Engineer: The target is formylmethionine deformylase from Actinomycetes.

Target sequence: MSGAVRYLAEVYGGDGARSLCLGGTVAPSRCLALRWLRGQALRIADGLDPDPDSAWAPPGPLWPTPHSGADAPTQLRCWAADVGLQEAASRRLADGVPYGFLARDASGWYRLYARPVRIPSAPTPPEELHHADRARR

Starting minibinder: GWRLKFTREFLEELAFVEKPMARFIAKQMAKAAEEGNDERFEELMDLAEEAYEEFMELFWRLASAIANGEPEETIEEAREALEDFFEELAERYR

Predicted starting complex, target first:
Amino acid sequence: MSGAVRYLAEVYGGDGARSLCLGGTVAPSRCLALRWLRGQALRIADGLDPDPDSAWAPPGPLWPTPHSGADAPTQLRCWAADVGLQEAASRRLADGVPYGFLARDASGWYRLYARPVRIPSAPTPPEELHHADRARR
Amino acid sequence: GWRLKFTREFLEELAFVEKPMARFIAKQMAKAAEEGNDERFEELMDLAEEAYEEFMELFWRLASAIANGEPEETIEEAREALEDFFEELAERYR
Repeated sequence: MSGAVRYLAEVYGGDGARSLCLGGTVAPSRCLALRWLRGQALRIADGLDPDPDSAWAPPGPLWPTPHSGADAPTQLRCWAADVGLQEAASRRLADGVPYGFLARDASGWYRLYARPVRIPSAPTPPEELHHADRARR
Repeated sequence: GWRLKFTREFLEELAFVEKPMARFIAKQMAKAAEEGNDERFEELMDLAEEAYEEFMELFWRLASAIANGEPEETIEEAREALEDFFEELAERYR
């Protein structure tokens, strides 16, 4: 039996014409994969809709837009804070089922994605070949 | 409310900047995951989050200077600060 279970997590963004990978990782556990995805969701939301009280969000580059209840930053933040959605995502990953969440508004879309993966275990050298490892230095 | 409006080209530029910044940390995270080292993986996530916050501050300083039409010297200082940040980050995680 070879292979260990890990969790691929990826984030994409795009519009009607293209998609772009905004980040990805392979996490050692479901909890850390989902924590990573929450961090990405909040990072994207903060870049799109910075808190006006934030030290790094000066007022100069902000443009007025109408707030709609379904804009992508709000969807990402709500997903990250919703304990029920996080628990459901964790259960899907535990069952071996890929998980996805899509945030979308008129300006574009963002997809959070995770699935279990198997990574190969490094082969343990046979005892008969133990000394060969030193020769590589 | 207010919302910063980004063009598609700006989102692509943000992903481009994020990829090089996260690439070095991502290699160490991948190693921690291969080893099943949850504590190291989580430590690296904390470091990436701190780096991203610093990046966002420097980036918005540059973007604000450009949007407000500040003098070229001010814009160049903000750009240099961002470049210095990437150099420091690369050195930190060499």

Analyst: All structures and outcomes here come from comparing computed models, not from measurement.

Engineer: Classify the effect of the binder replacements p.Ala15Ser/p.Glu18Lys/p.Phe41Trp on binding as increased, decreased or unchanged.

Analyst: Decreased, by prediction. In the binder's first helix, Ser15 loses alanine's packing on target Leu20, and Lys18 gives up a salt bridge to target Arg43. In the second helix, Trp41 adds a hydrogen bond to target Val26's backbone and reaches target Trp36, apparently without compensating.

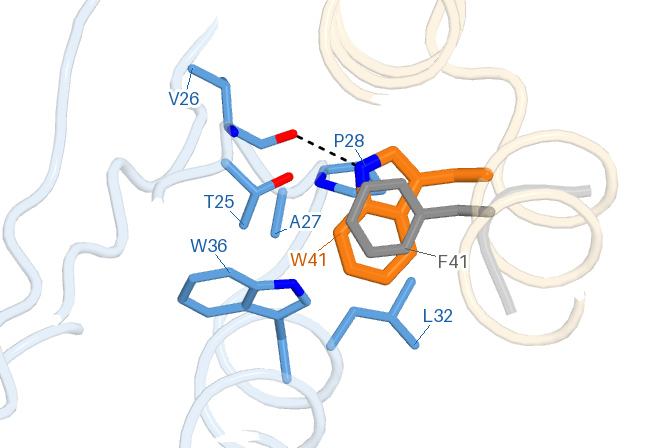
Close-up of p.Phe41Trp by target Val26 and Trp36, with the old side chain gray, the new orange and target residues blue. Only one of the repeated predictions is pictured each time, with dashes for its possible hydrogen bonds; the text goes by what most predictions agree on, which may be fewer bonds.

Engineer: Predict the outcome of p.Trp2Val/p.Leu4Phe/p.Ala67Pro on complex formation.

Analyst: It is predicted to be disfavoured. On the binder's strand, small Val2 loses tryptophan's packing against target Leu62, Trp63 and Pro64, while Phe4 loses the backbone hydrogen bond to target Leu48. Pro67 may also distort the second helix.

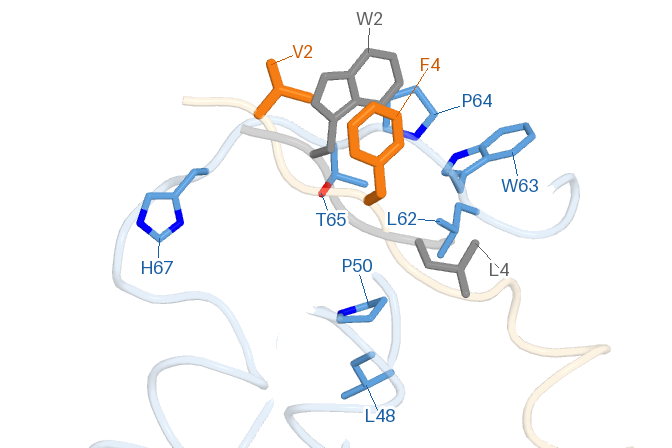
Replacements p.Trp2Val/p.Leu4Phe beside target Leu48, Leu62 and Trp63.

Engineer: Would p.Phe6Lys/p.Tyr52Ile/p.Met56Asn make a stronger or weaker binder?

Analyst: Weaker, as modelled. In the second helix, Ile52 still meets target Arg43 but cannot make tyrosine's hydrogen bond to its backbone, a possible cost. Asn56 stays against target Trp56, and binder loop position 6 has no lasting contact either way.

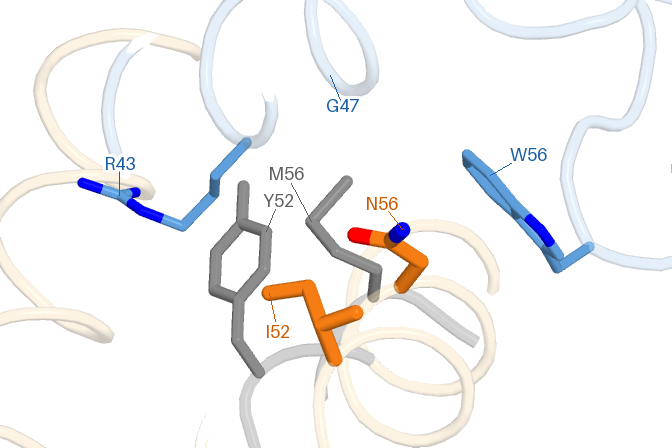
Replacements p.Tyr52Ile/p.Met56Asn with target Arg43, Gly47 and Trp56.

Engineer: Would one anticipate p.Ala26Gln/p.Asn37Glu/p.Trp60Tyr binding less well than the parent sequence?

Analyst: No, better binding is predicted, and this becomes the parent sequence. In the second helix, Tyr60 leaves target Pro58, adds packing on target Pro50, Ala57 and Leu62, and hydrogen-bonds to target Gly47's backbone. A ring with a hydroxyl seems suited to this greasy patch with exposed backbone. However, first-helix Gln26 also gains a hydrogen bond, to target Gly24, so credit is uncertain. Binder Glu37 makes no consistent contact.

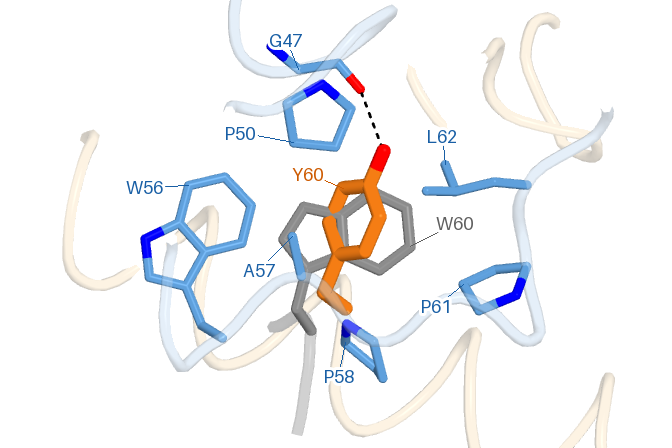
Replacement p.Trp60Tyr among target Gly47, Trp56 and Pro61.

Engineer: Would swapping to p.Leu14Tyr/p.Glu18Asp/p.Lys19Arg improve our hit?

Analyst: No, a predicted setback. Along the first helix, Tyr14 loses leucine's contact with target Arg43, shorter Asp18 no longer reaches target Leu22 and Gly23, and position 19 remains unengaged. Binder Leu4 and Phe10 also stop packing against target Leu48.

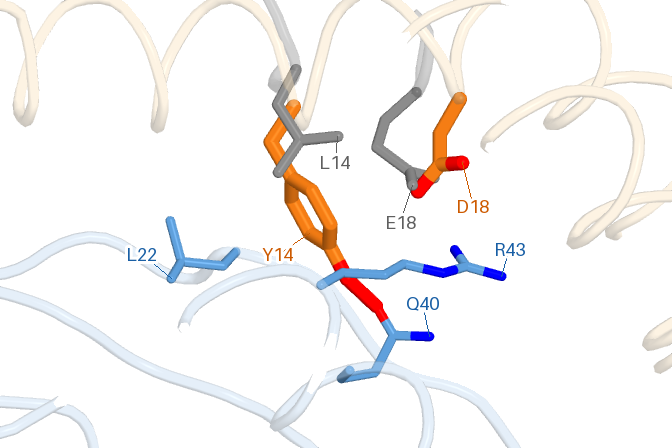
Replacements p.Leu14Tyr/p.Glu18Asp near target Leu22 and Arg43, with the old binder overlaid on the new pose.

Engineer: Label p.Gly1Pro/p.Met56Asn as gain, loss or neutral for binding.

Analyst: Neutral, by prediction, so the parent sequence stays. At the strand's tip, Pro1 keeps the backbone bonds to target Thr65 and adds contact with target His67. Asn56 retains target Trp56 but loses target Arg43 and Gly47. These effects may be minor, or may cancel.

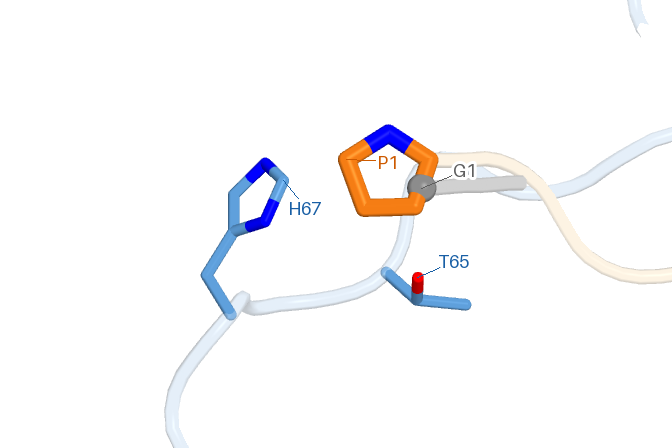
Replacement p.Gly1Pro beside target Thr65 and His67.

Engineer: How would you classify binding after p.Gly1Gln/p.Met56Trp/p.Glu57Tyr?

Analyst: Decreased, in the model. Gln1 keeps only part of the bonding to target Thr65. The binder's new Trp56 hydrogen-bonds to target Arg43's backbone, but it and Tyr57 largely surrender the packing on target Trp56. Adjacent bulky rings may fit poorly there.

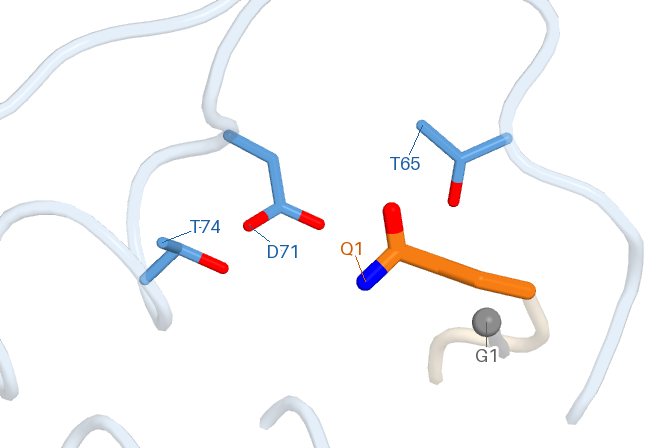
Replacement p.Gly1Gln with target Thr65, Asp71 and Thr74.

Engineer: What do you predict for complex formation with p.Ala30Phe/p.Ala33Tyr/p.Tyr52Asp?

Analyst: It is predicted to be strongly disfavoured, and no reliable bound arrangement emerges. In the parent sequence, first-helix Ala30 grazes target Val26, loop Ala33 nestles against target Ala27 and Pro28, and Tyr52 lies on target Arg43. Crowding at the alanine sites or removal of the Tyr52 ring could be responsible, but neither can be confirmed.

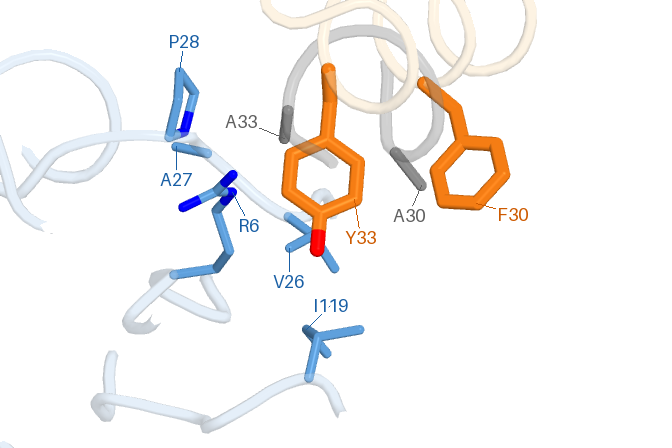
Replacements p.Ala30Phe/p.Ala33Tyr with target Val26, Ala27 and Pro28.

Engineer: If p.Trp2Tyr/p.Lys19Arg/p.Asp38Glu were made, would the binder be stronger or weaker?

Analyst: Stronger, by prediction, and all three carry forward. Tyr2 trades target Trp63 for Pro52, keeps target Leu62 and Pro64, and bonds through its backbone to target Asp49, perhaps because a smaller ring lets the strand settle. In the second helix, longer Glu38 reaches target Pro28 as well as Leu32. Binder Arg19 finds no stable partner.

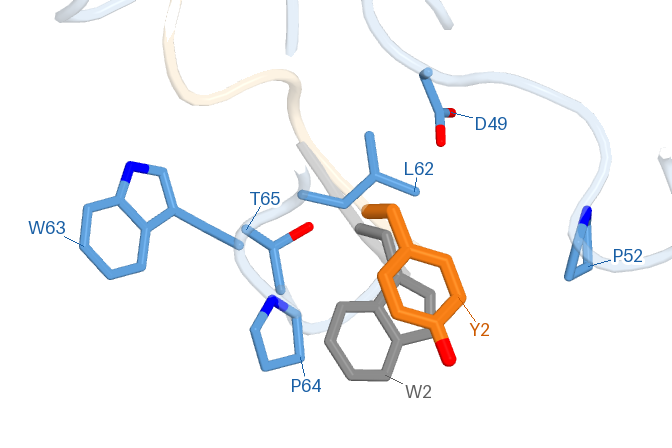
Replacement p.Trp2Tyr among target Asp49, Pro52 and Leu62.

Engineer: Would you expect p.Leu4Val/p.Leu14Phe/p.Glu49Ile to bind less well than this parent sequence?

Analyst: Yes, much weaker binding is expected. Val4 shifts to target Pro50 and Leu62, losing both packing and backbone bonding with target Leu48, while binder Tyr2 loses most of its contacts. That suggests a displaced strand. Second-helix Ile49 also forfeits a salt bridge to target Arg43, which Phe14 now leans against.

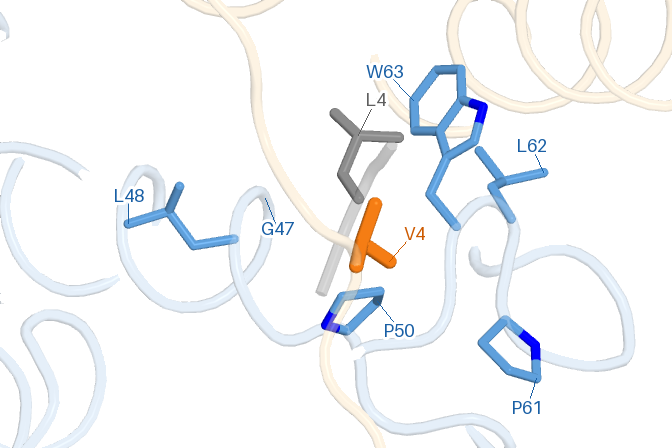
Replacement p.Leu4Val by target Leu48, Pro50 and Leu62.

Engineer: Would moving to p.Tyr2Phe/p.Arg8His improve our hit?

Analyst: No, it is predicted to be a lateral change, and is not kept. Phe2 loses target Pro52 but preserves the backbone bond to target Asp49, so the hydroxyl looks dispensable. First-helix His8 rests on target Arg18, giving up arginine's salt bridge to target Asp15 but probably easing repulsion between positive charges.

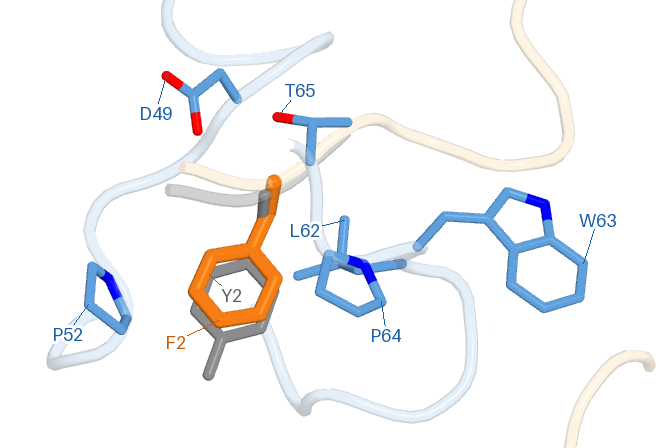
Replacement p.Tyr2Phe near target Asp49, Leu62 and Pro64.

Engineer: Is p.Glu13Gly/p.Phe16Tyr a gain, a loss or neutral for binding?

Analyst: A predicted gain, making it the parent sequence. Neither first-helix position touches the target consistently, before or after. Binder Phe10 picks up target Ile44, while binder Glu12 loses a salt bridge to target Arg18. The contacts do not clearly explain this result.

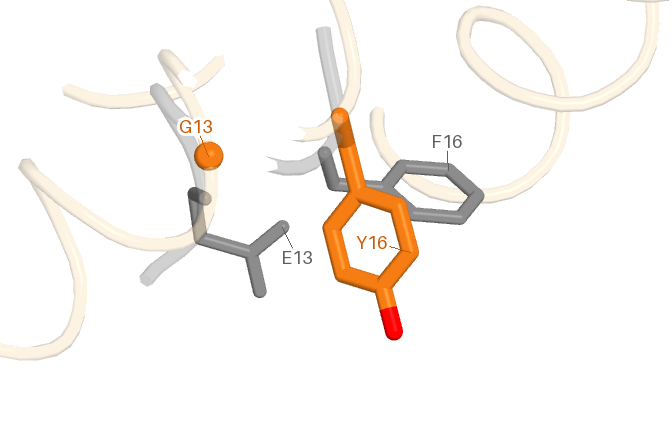
Replacements p.Glu13Gly/p.Phe16Tyr, with no target residue near enough to draw.

Engineer: Classify the effect of p.Gln26Ala/p.Glu37Asn/p.Met56Gln on binding.

Analyst: Greatly decreased, by prediction. In this parent sequence, Gln26 touches target Leu129, and Glu37, in the second helix, pairs with target Arg6 and rests on target Pro28. Reverting them removes those contacts, while Gln56 loses target Trp56. Since the p.Gly1Pro/p.Met56Asn variant tolerates a polar residue at 56, the reversions may well contribute.

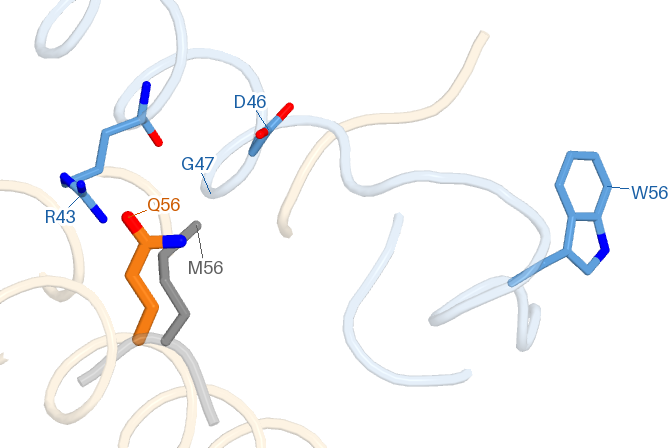
Replacement p.Met56Gln with target Asp46, Gly47 and Trp56.

Engineer: Predict how p.Gly1Asn/p.Lys31Asp/p.Glu57Ser affects complex formation.

Analyst: It is predicted to be unaffected, and the parent sequence stands. Asn1 adds hydrogen bonds to target His67 and Asp71, whereas short Ser57 only brushes target Trp56, possibly offsetting them. First-helix position 31 stays out of regular contact.

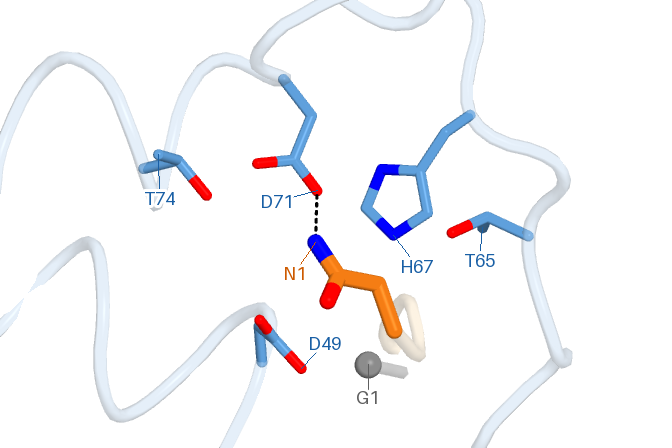
Replacement p.Gly1Asn beside target Thr65, His67 and Asp71.

Engineer: With p.Gly1Arg/p.Thr7Ile, would you call the binder stronger or weaker?

Analyst: Neither; predicted binding is comparable, so nothing carries forward. Arg1 forms a salt bridge with target Asp49, but binder Tyr2 loses its bond to that residue, perhaps an even trade. First-helix Ile7 sits against target Leu48 as threonine does.

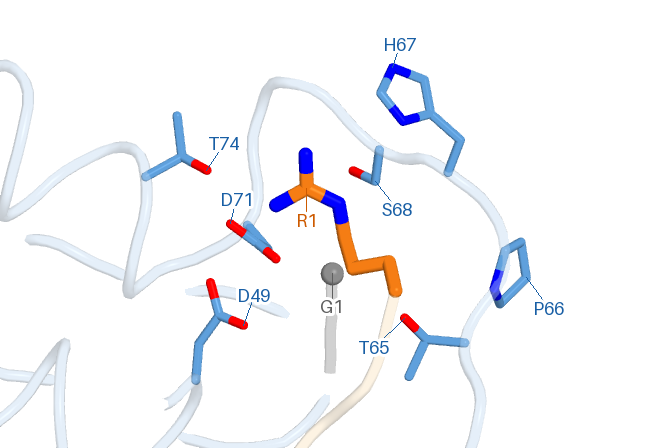
Replacement p.Gly1Arg near target Asp49 and Thr65.

Engineer: Would one anticipate weaker binding from p.Phe10Trp/p.Tyr52Leu/p.Met56Leu?

Analyst: Yes, far weaker binding is predicted. Larger Trp10, in the first helix, loses target Ile44, and branched Leu56 loses target Gly47, though Leu52 still meets target Arg43. Binder Tyr2, Leu4 and Leu14 shed contacts too. All three replacements are hydrophobic, which suggests that shape matters here.

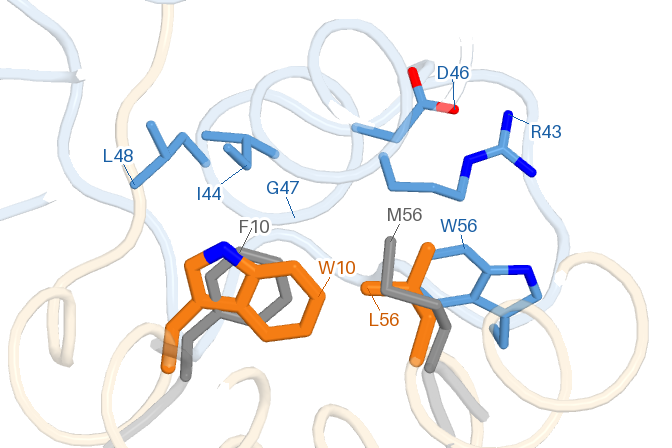
Replacements p.Phe10Trp/p.Met56Leu among target Ile44, Gly47 and Trp56.

Engineer: Would exchanging the parent sequence for p.Tyr2Asn/p.Glu38Leu improve our hit?

Analyst: No, it is modelled as a sideways step and is not adopted. Asn2 loses target Pro64, but its backbone bonds to target Thr65 as well as Asp49, possibly compensating for the missing ring. Leu38 keeps the packing on target Pro28 and Leu32 without glutamate's hydrogen bond to target Ser29.

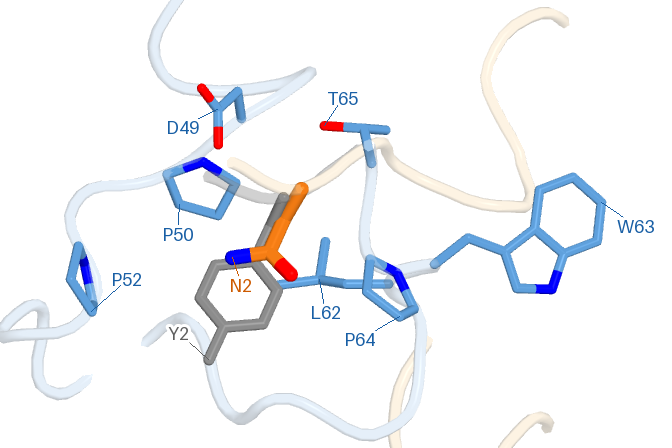
Replacement p.Tyr2Asn by target Asp49, Leu62 and Thr65.

Engineer: Label p.Arg8Lys/p.Leu11Ile/p.Tyr52Trp as gain, loss or neutral.

Analyst: A predicted loss. Lys8 drops the salt bridge to target Asp15 yet stays near positive target Arg18, plausibly leaving repulsion uncompensated. First-helix Ile11 adds target Gly14 and Leu20 to its contacts. Trp52 remains on target Arg43, but binder Leu14 slips off it.

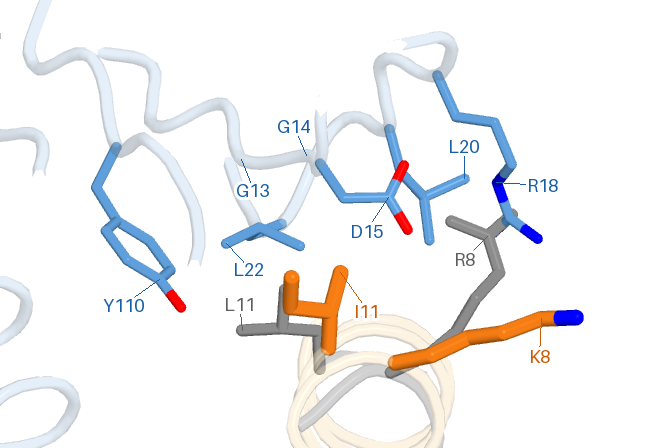
Replacements p.Arg8Lys/p.Leu11Ile with target Asp15, Arg18 and Tyr110.

Engineer: Which design is best overall?

Analyst: The one carrying p.Trp2Tyr/p.Glu13Gly/p.Phe16Tyr/p.Lys19Arg/p.Ala26Gln/p.Asn37Glu/p.Asp38Glu/p.Trp60Tyr. It is predicted to bind far better than the start, with a confidently modelled interface.

Final sequence: GYRLKFTREFLEGLAYVERPMARFIQKQMAKAAEEGEEERFEELMDLAEEAYEEFMELFYRLASAIANGEPEETIEEAREALEDFFEELAERYR

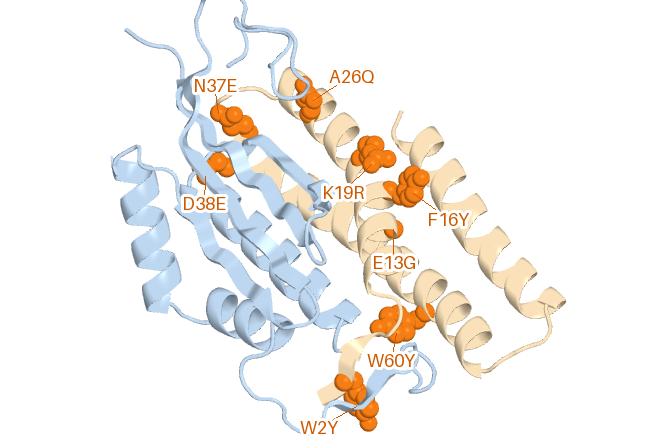
The whole final complex, with the target pale blue, the binder pale orange and side chains that differ from the start as orange spheres.

Engineer: What does this target want from a binder?

Analyst: The predictions favour a strand, binder positions 1 to 4, whose backbone bonds to target Leu48, Asp49, Trp63 and Thr65. Leucine is preferred at 4, position 1 is fairly permissive, and position 2 accepts tyrosine, phenylalanine or asparagine.

They also favour closely fitted packing: binder Phe10 on target Ile44 and Leu48, Leu11 on target Leu22 and Tyr110, Leu14 and Tyr52 on target Arg43, Phe41 on target Pro28 and Leu32, and flexible Met56 with hydroxyl-bearing Tyr60 around target Gly47 and Trp56. Complementary charges complete the interface, with binder Glu37 facing target Arg6, Glu42 and Asp46 facing target Arg35, and Arg8 facing target Asp15.

They disfavour variants that break the backbone bond at binder position 4, put rings at 30 and 33, replace Tyr52 or Glu18, or leave an unpaired positive charge beside target Arg18. Because the replacements come in groups, each preference is an inference.